Fitting a nanobody to a fungal protein's helices

One phenylalanine stands out among the alanines, lysines and other side chains of this helical binding site: it is the only aromatic residue there. The target is a tautomerase cis-CaaD-like domain-containing protein from Helotiales, possibly one domain of it, and the binder is a nanobody. Nothing here has been measured, so every structure and binding outcome is a computed prediction.

Target: MPFYHIHHVTSLSSDQRQALAKFITNLHSQTFNTPSLFVNIKFTHISNAEPEDFFVGGKAVGGKNYILANVRGGGDRGAEAFEGLAEKVEDAWDAVVIGTGGRGRGRGKELHACFVFPGLFGRERGMTLPLAGEDGQWLEDNWYHFEEMAKNGDDEFKDLIEEVGKRSELIGK

Starting nanobody: QVQLVESGGALVQPGGSLRLSCAASGFTIDDGLLRWYRQAPGKEREWVAGMINGESFTSYEDSVKGRFTISRDDARNTVYLQMNSLKPEDTAVYYCNVLLVDDYWGQGTQVTVSS

Folding the sequences together gives this model.
């Protein structure tokens, strides 16, 4: 966790998906001191929408681009931080998908919504996720395990070890 | 001590070229969303160009497309705007913006295009 689910009717190239995923991963990881390993992003392309598959204001519109972000709530994470997060995700969408500073809005390419939801609980890779703001202690408590996984050839844990080495603030040392 | 500083603004004749620079200090521009804006006297600030993930995605306002090029030099921690075929309507204060965790703005550099 977090988990960003990007629903889109606009066709996105592989390069566009990679650019959005990279920006959102770095944004979330740095904003909340979360290792990049725990930032999940899924793209779902809706290519055959019927008008009645999506309603806005009681009117059938067929489909919209939107993002549902489940993030850890609590700790020092206030509504302003999540509002800022959503705004920056929208800016990235405009840059990658529209490409004209939002001038393509109203042609079906705009990001209709970015909703941020507080998650109560999560498990990933067989581990219980730390509460919001407890990532540093959790990383320290499990560091020996992460090193063993990396030694045993798990490339994701090798990447985690490398990231924490470059970003000492993740451990709070 | 975190700042962006624009430079390179000047008075040029129509058809001329300029290269604006935006040097970042106190942070690294890495995978940020890099943008240039401009504001002409009496007008709202408008987006001019954007770049995300190095040079993978660049985008431009229609009126500058083909004439302006955004780029970066990671070794110098600097963003550039190469402006060619300049027109009087390009006259404005140009602002650099870098969006990361925080939203950083420069103080602007004046570009004037006149005979």
């Amino acid at each position: 966790m977090p988990f960003y689910h990007i629903h889109h009717v606009t066709s996105l190239s592989s390069d566009q998906r990679q650019a959005l995923a990279k920006f959102i991963t770095n944004l979330h990881s740095q904003t909340f001191n979360t290792p990049s390993l725990f930032v999940n992003i899924k793209f779902t392309h809706i290519s055959n929408a019927e008008p009645e598959d999506f309603f806005v204001g009681g009117k059938a519109v067929g489909g919209k681009n939107y993002i549902l972000a489940n993030v850890r709530g609590g700790g020092d994470r206030g509504a302003e931080a999540f509002e800022g997060l959503a705004e920056k995700v929208e800016d990235a969408w405009d840059a990658v998908v529209i490409g004209t500073g939002g001038r393509g809005r109203g042609r079906g390419k705009e990001l209709h919504a970015c909703f941020v939801f507080p998650g109560l609980f999560g498990r990933e890779r067989g581990m219980t996720l730390p509460l919001a703001g407890e990532d540093g202690q959790w990383l320290e408590d499990n560091w020996y395990h992460f090193e063993e996984m990396a030694k045993n050839g798990d490339d994701e844990f090798k990447d985690l070890i490398e990231e924490v080495g470059k970003r000492s603030e993740l451990i709070g040392k | 001590q975190v700042q962006l500083v624009e430079s390179g603004g000047a008075l040029v004749q129509p058809g001329g070229s300029l290269r604006l620079s935006c040097a970042a200090s106190g942070f690294t521009i890495d995978d940020g969303l890099l943008r240039w804006y401009r504001q002409a006297p009496g007008k709202e600030r408008e987006w001019v160009a954007g770049m995300i993930n190095g040079e993978s995605f660049t985008s431009y306002e229609d009126s500058v497309k083909g004439r302006f090029t955004i780029s970066r030099d990671d070794a110098r921690n600097t963003v550039y705007l190469q402006m060619n075929s300049l027109k009087p309507e390009d006259t404005a204060v140009y602002y650099c913006n870098v969006l990361l965790v925080d939203d950083y703005w420069g103080q602007g550099t004046q570009v004037t295009v006149s005979s």

Numbering is sequential along each chain, with no antibody scheme applied. That phenylalanine is the target's F23, in a helical stretch from D15 to T31. A second stretch runs from K88 to V96, followed by a glycine-rich loop. The nanobody brings L33 and R35 from CDR1, positions 52 to 59 from CDR2, and positions 99 to 102 from CDR3. Every edit is to the nanobody, and each variant is built on and compared with the current lead, initially the starting design.

What does F57W do in CDR2?

Prediction: the variant scores level with the current lead. F57 lies against the target's D15, Q16 and A19, while the larger tryptophan keeps A19 and turns toward A95 and V96. The nanobody's salt bridges from R35 to D91 and from E61 to R103 disappear, perhaps offsetting the new hydrophobic contact. F57 stays.

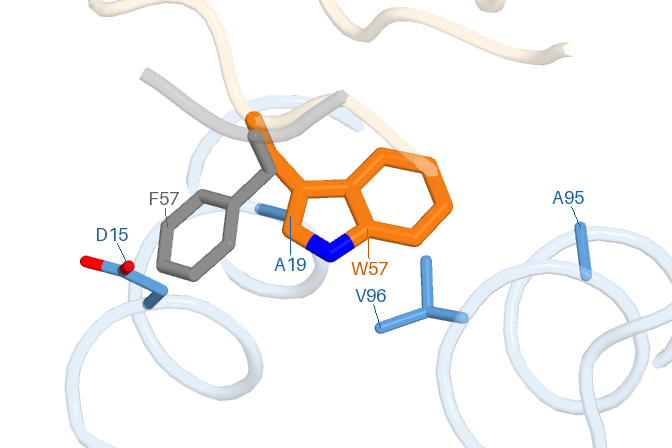
F57W beside target D15, A19, A95 and V96, with the old binder laid onto the new pose, the old side chain gray, the new one orange and target residues blue. Each close-up shows one of several predicted models, with close polar atoms joined by dashes; a bond that most other predictions lack is treated as absent in the text.

What about I52T with F57V, both in CDR2?

Prediction: neither a gain nor a loss. I52 rests on the target's F23, A92 and V96; the smaller, more polar threonine reaches A19 and V96, and V57 keeps only D15. The pose shifts and the same salt bridges go, but the nanobody's L33 picks up A92 and V96, which may compensate. Neither edit is kept.

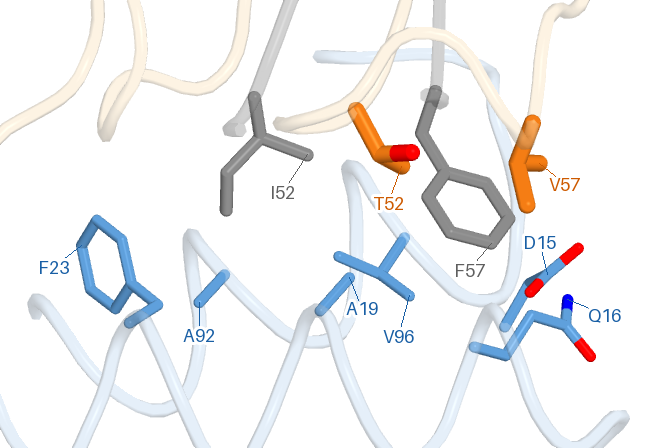
I52T and F57V with target D15, Q16, A19, F23, A92 and V96.

And I52V with F57L?

Prediction: another tie. V52 touches only the target's V96, and L57 holds D15 and Q16. Those salt bridges vanish again, while L33 gains A92 and S59 hydrogen-bonds to the backbone of target G99. CDR2 seems to tolerate smaller side chains here without profiting, and the current lead stands.

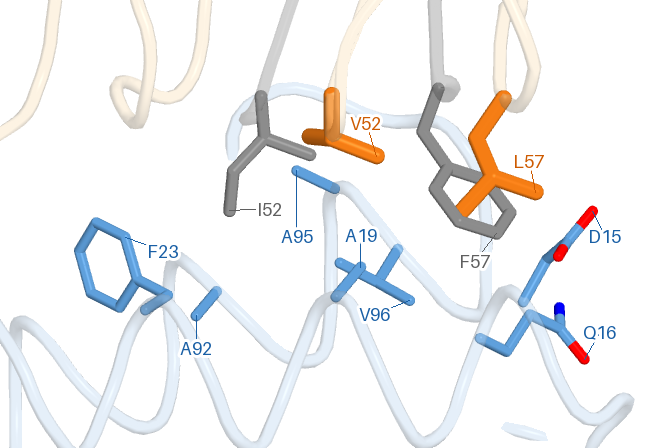
I52V and F57L with target D15, Q16, A19, F23, A92, A95 and V96.

How does N53K fare, also in CDR2?

Prediction: it is less likely to bind, by the model. N53 sits against the target's A19 and K22. The variant has no dependable pose to inspect, but putting one lysine beside another plausibly causes repulsion. The edit is dropped.

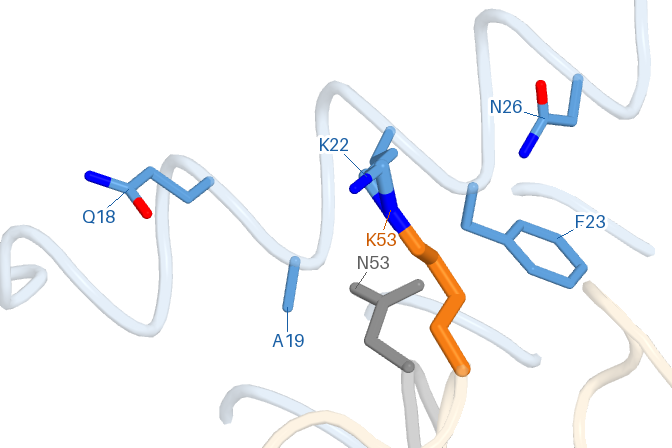
N53K near target Q18, A19, K22, F23 and N26.

What happens with L33R in CDR1 and S59N in CDR2?

Prediction: a large loss, and the model cannot settle on a placement. L33 normally nestles against the target's F23, D91 and A95, and S59 touches G99. Arginine might seem a partner for D91, but it also brings a long, charged chain into a partly hydrophobic spot. That is a guess, since S59N could contribute too. Both are discarded.

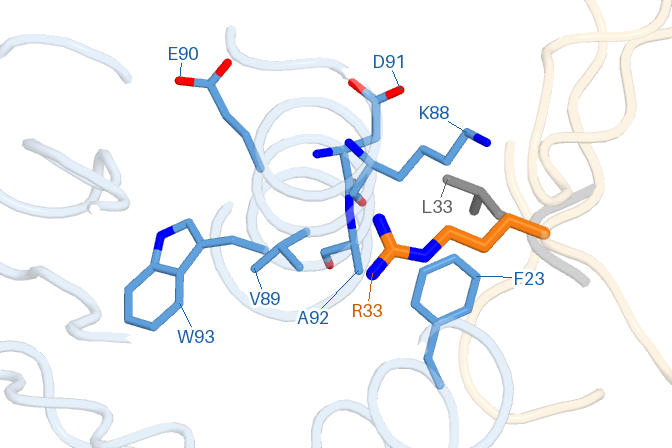
L33R near target F23, K88, D91 and A92, with the variant laid onto the earlier design's pose.

What do L99F and L100D do in CDR3?

Prediction: the pair comes out behind and is set aside. L99 leans on the target's K88 and D91, while L100 only grazes L27 and K88. With the new pose uncertain, either a bulky ring at 99 or a carboxylate near the hydrophobic L27 could be responsible.

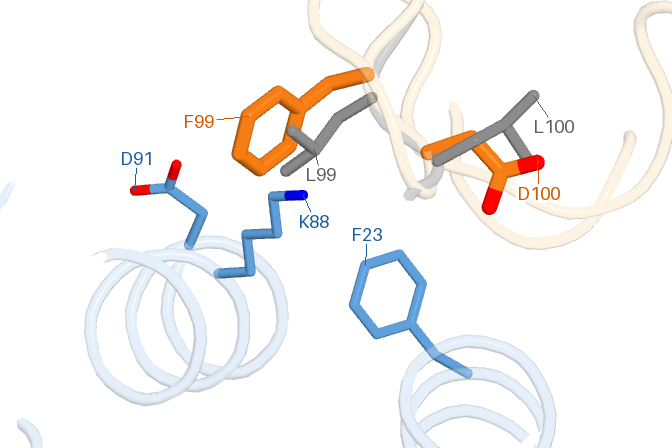
L99F and L100D with target F23, K88 and D91.

How about L99F, L100V and V101L together?

Prediction: this variant scores far below the current lead, with no reliable pose. V101 ordinarily touches the target's Q30 and T31 and makes a backbone hydrogen bond to K88. All three replacements are hydrophobic, so shape may be the trouble. L99F has now appeared in two losses, though never alone. None carries forward.

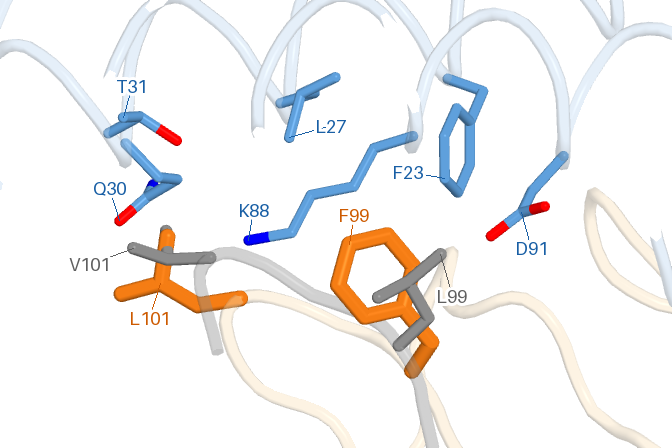
L99F and V101L with target F23, L27, Q30, T31, K88 and D91.

What comes of I52R in CDR2 with L100M and V101I in CDR3?

Prediction: binding becomes much less likely, by the model, and the docking is unresolved. The CDR3 edits are fairly conservative, whereas arginine puts a charge where I52 meets the target's hydrophobic F23, A92 and V96. It is the natural suspect, but is not isolated. The current lead is unchanged.

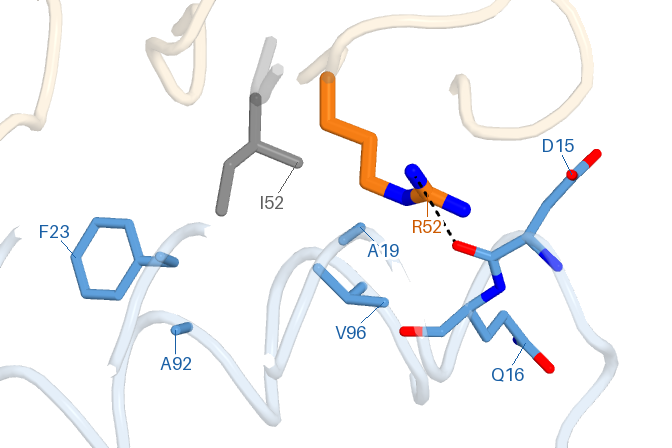
I52R with target D15, Q16, A19, F23, A92 and V96.

What does N53D do?

Prediction: it comes out far ahead and becomes the current lead. The contacts alone hardly explain this. D53 keeps the target's A19 but no longer presses against K22, I52 gains A95, and E61 loses its salt bridge to R103. Electrostatics is the likely reason: aspartate is about asparagine's size but carries a negative charge near K22. That also fits the predicted loss with lysine here.

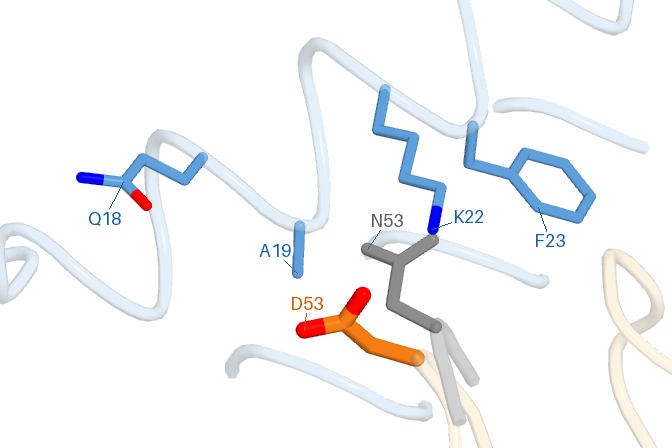
N53D near target Q18, A19, K22 and F23.

What about L99E and D102N in CDR3?

Prediction: the variant scores above the current lead and replaces it. E99 touches the target's K88 and D91 as leucine did, despite sitting close to D91's like charge. N102 just brushes K88, where aspartate had no steady contact. Between them, L100 settles onto F23 and L27 and gains a backbone hydrogen bond to K88, although L33 loses A95. A better-seated loop may explain the gain, but neither edit can claim it alone.

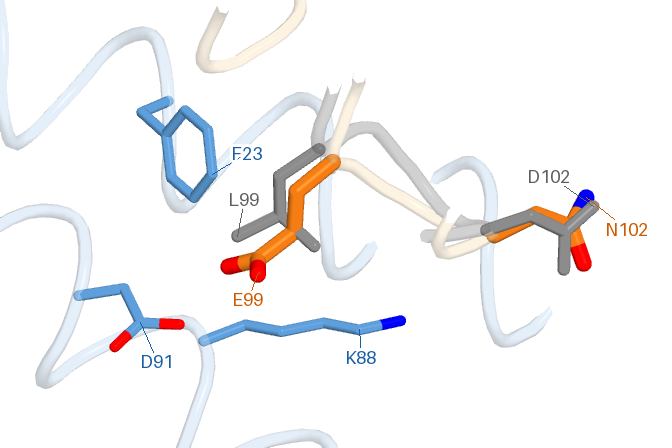
L99E and D102N with target F23, K88 and D91.

How do I52L in CDR2 and V101M in CDR3 fare?

Prediction: a loss, so neither is kept. L52 retains the target's F23, A92 and A95 but lets go of V96. M101 reproduces valine's contacts, and S59 gains a hydrogen bond to the G99 backbone. Such modest differences leave the result largely unexplained, though both edits give up a compact, beta-branched side chain.

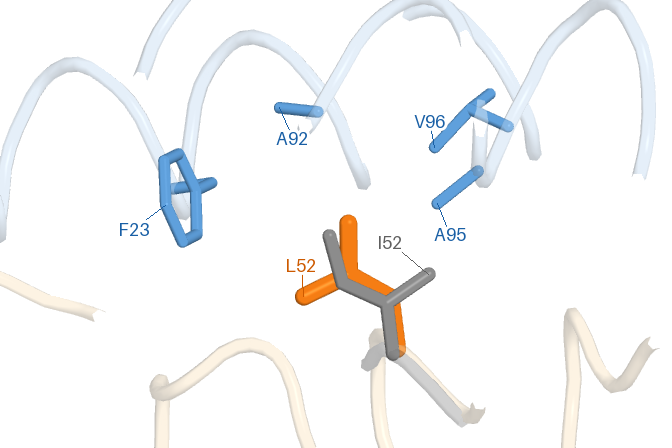
I52L with target F23, A92, A95 and V96.

What follows from R35K in CDR1 with F57Y and S59T in CDR2?

Prediction: the variant falls far behind, despite new hydrogen bonds. Y57 keeps the phenylalanine's contacts, which now include the target's V96, and bonds to Q16 and the V96 backbone. T59 trades contact with G99 for a bond to the A95 backbone. Meanwhile, the shorter K35 loses the salt bridge to D91, I52 slips off A92 and A95, and D53 moves from A19 to K22. Earlier variants shed that bridge and still tied, so the disturbed packing may matter too. All three edits are dropped.

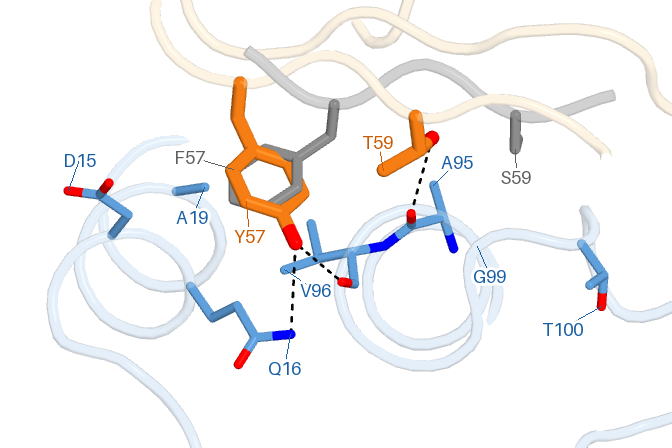
F57Y and S59T with target D15, Q16, A19, A95, V96, G99 and T100.

What if I52L is paired with E99K?

Prediction: it scores below the current lead, which stays. L52 keeps all of isoleucine's partners, and K99 replaces a like-charge encounter with salt bridges to the target's E87 and D91 while still touching K88. These contacts do not account for the loss. I52L is common to two losing variants, but lysine's closeness to K88 could also be a cost.

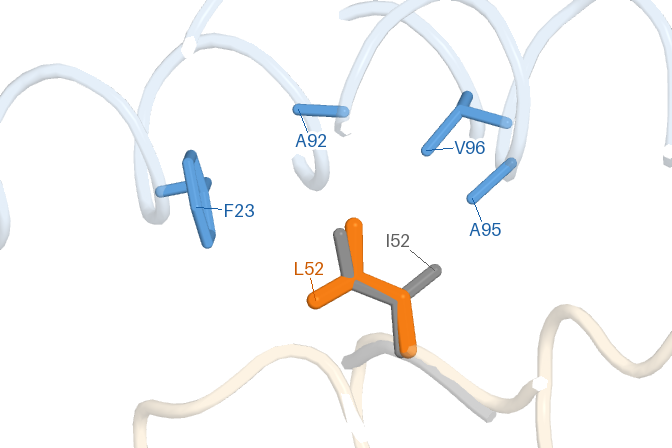
I52L shown against target F23, A92, A95 and V96.

What do G32A in CDR1 and E99L and L100F in CDR3 do together?

Prediction: the variant is more likely to bind, by the model, and becomes the current lead. A32 barely reaches the target's F23, as glycine did. Restoring L99 removes the negative charge beside D91. F100 keeps F23, L27 and the backbone bond to K88, and its broader ring also covers N26 and Q30. L33 regains A95. Fuller packing and less repulsion are both plausible contributors, and they cannot be separated here.

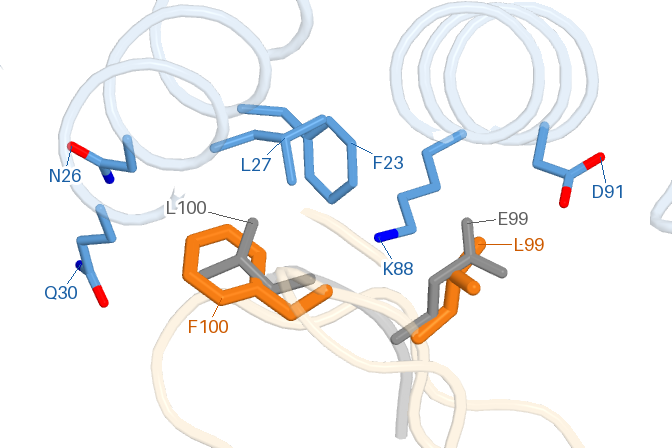
L100F and E99L with target F23, N26, L27, Q30, K88 and D91.

How about L33G in CDR1 with D53I in CDR2?

Prediction: a large loss, with no trustworthy pose. In the current lead, L33 sits on the target's D91 and A95, and D53 touches A19 and now forms a salt bridge with K22. Glycine removes the packing side chain and isoleucine removes the charge, so either could be costly. Neither is kept.

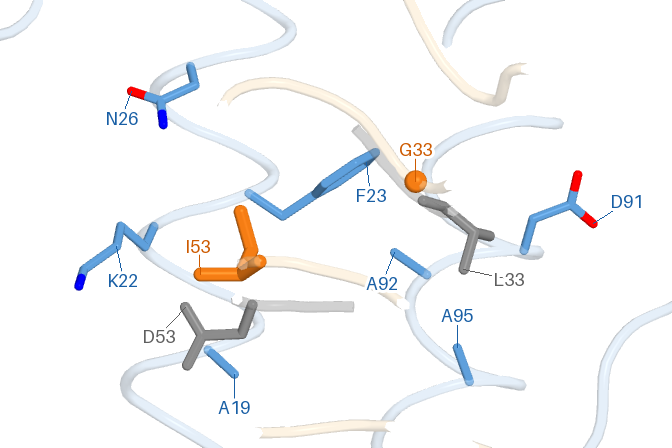
L33G and D53I with target A19, K22, F23, N26, D91, A92 and A95.

What does F100R do in CDR3?

Prediction: it scores far below the current lead and is rejected. Arginine hydrogen-bonds to the target's Q30 but gives up the ring's packing on F23, N26, L27 and Q30, along with the backbone bond to K88. The neighboring V101 also loses T31. This single edit suggests that a polar contact cannot replace hydrophobic cover over F23 and L27.

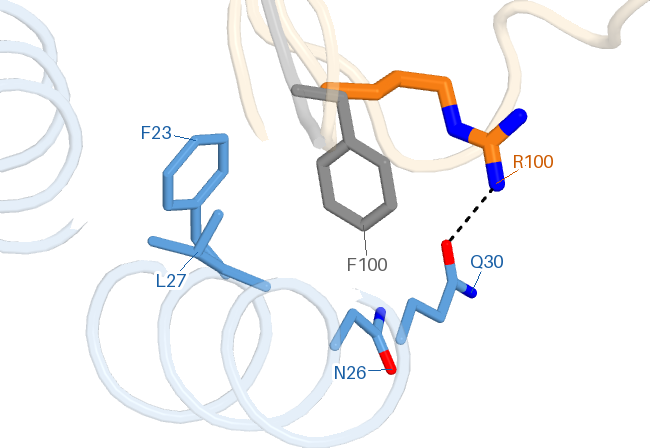
F100R with target F23, N26, L27 and Q30.

The best design overall carries G32A, N53D, L100F and D102N, with position 99 back at leucine. It comes out far ahead of the start in the prediction, and its modelled interface is confident.

Final nanobody: QVQLVESGGALVQPGGSLRLSCAASGFTIDDALLRWYRQAPGKEREWVAGMIDGESFTSYEDSVKGRFTISRDDARNTVYLQMNSLKPEDTAVYYCNVLFVNDYWGQGTQVTVSS

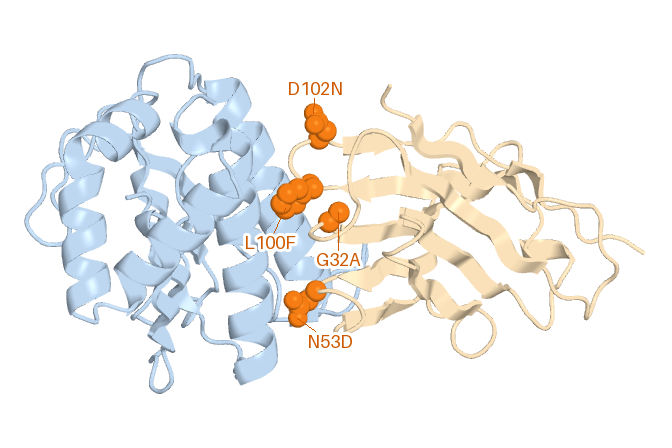
The final complex, with the target pale blue, the nanobody pale orange and side chains that differ from the start as orange spheres.

For this target, the predictions favor hydrophobic cover around F23 with charged partners nearby. The clearest preferences, each backed by a single edit, are for aspartate at nanobody position 53, beside the target's K22, and phenylalanine over arginine at 100, against F23 and L27. The nanobody's I52 covers F23, A92, A95 and V96, L33 rests on D91 and A95, and R35 pairs with D91. L99 and V101 seat CDR3, whose backbone bonds to K88. Position 57 is more forgiving, with tryptophan, valine and leucine all appearing in ties.

The predictions argue against a positive charge at 53 or 100. Less certainly, because the edits came in groups, they disfavor arginine at 33 or 52, glycine at 33, leucine at 52 and phenylalanine at 99. They also give little reason to trade snug packing across the helices for extra hydrogen bonds.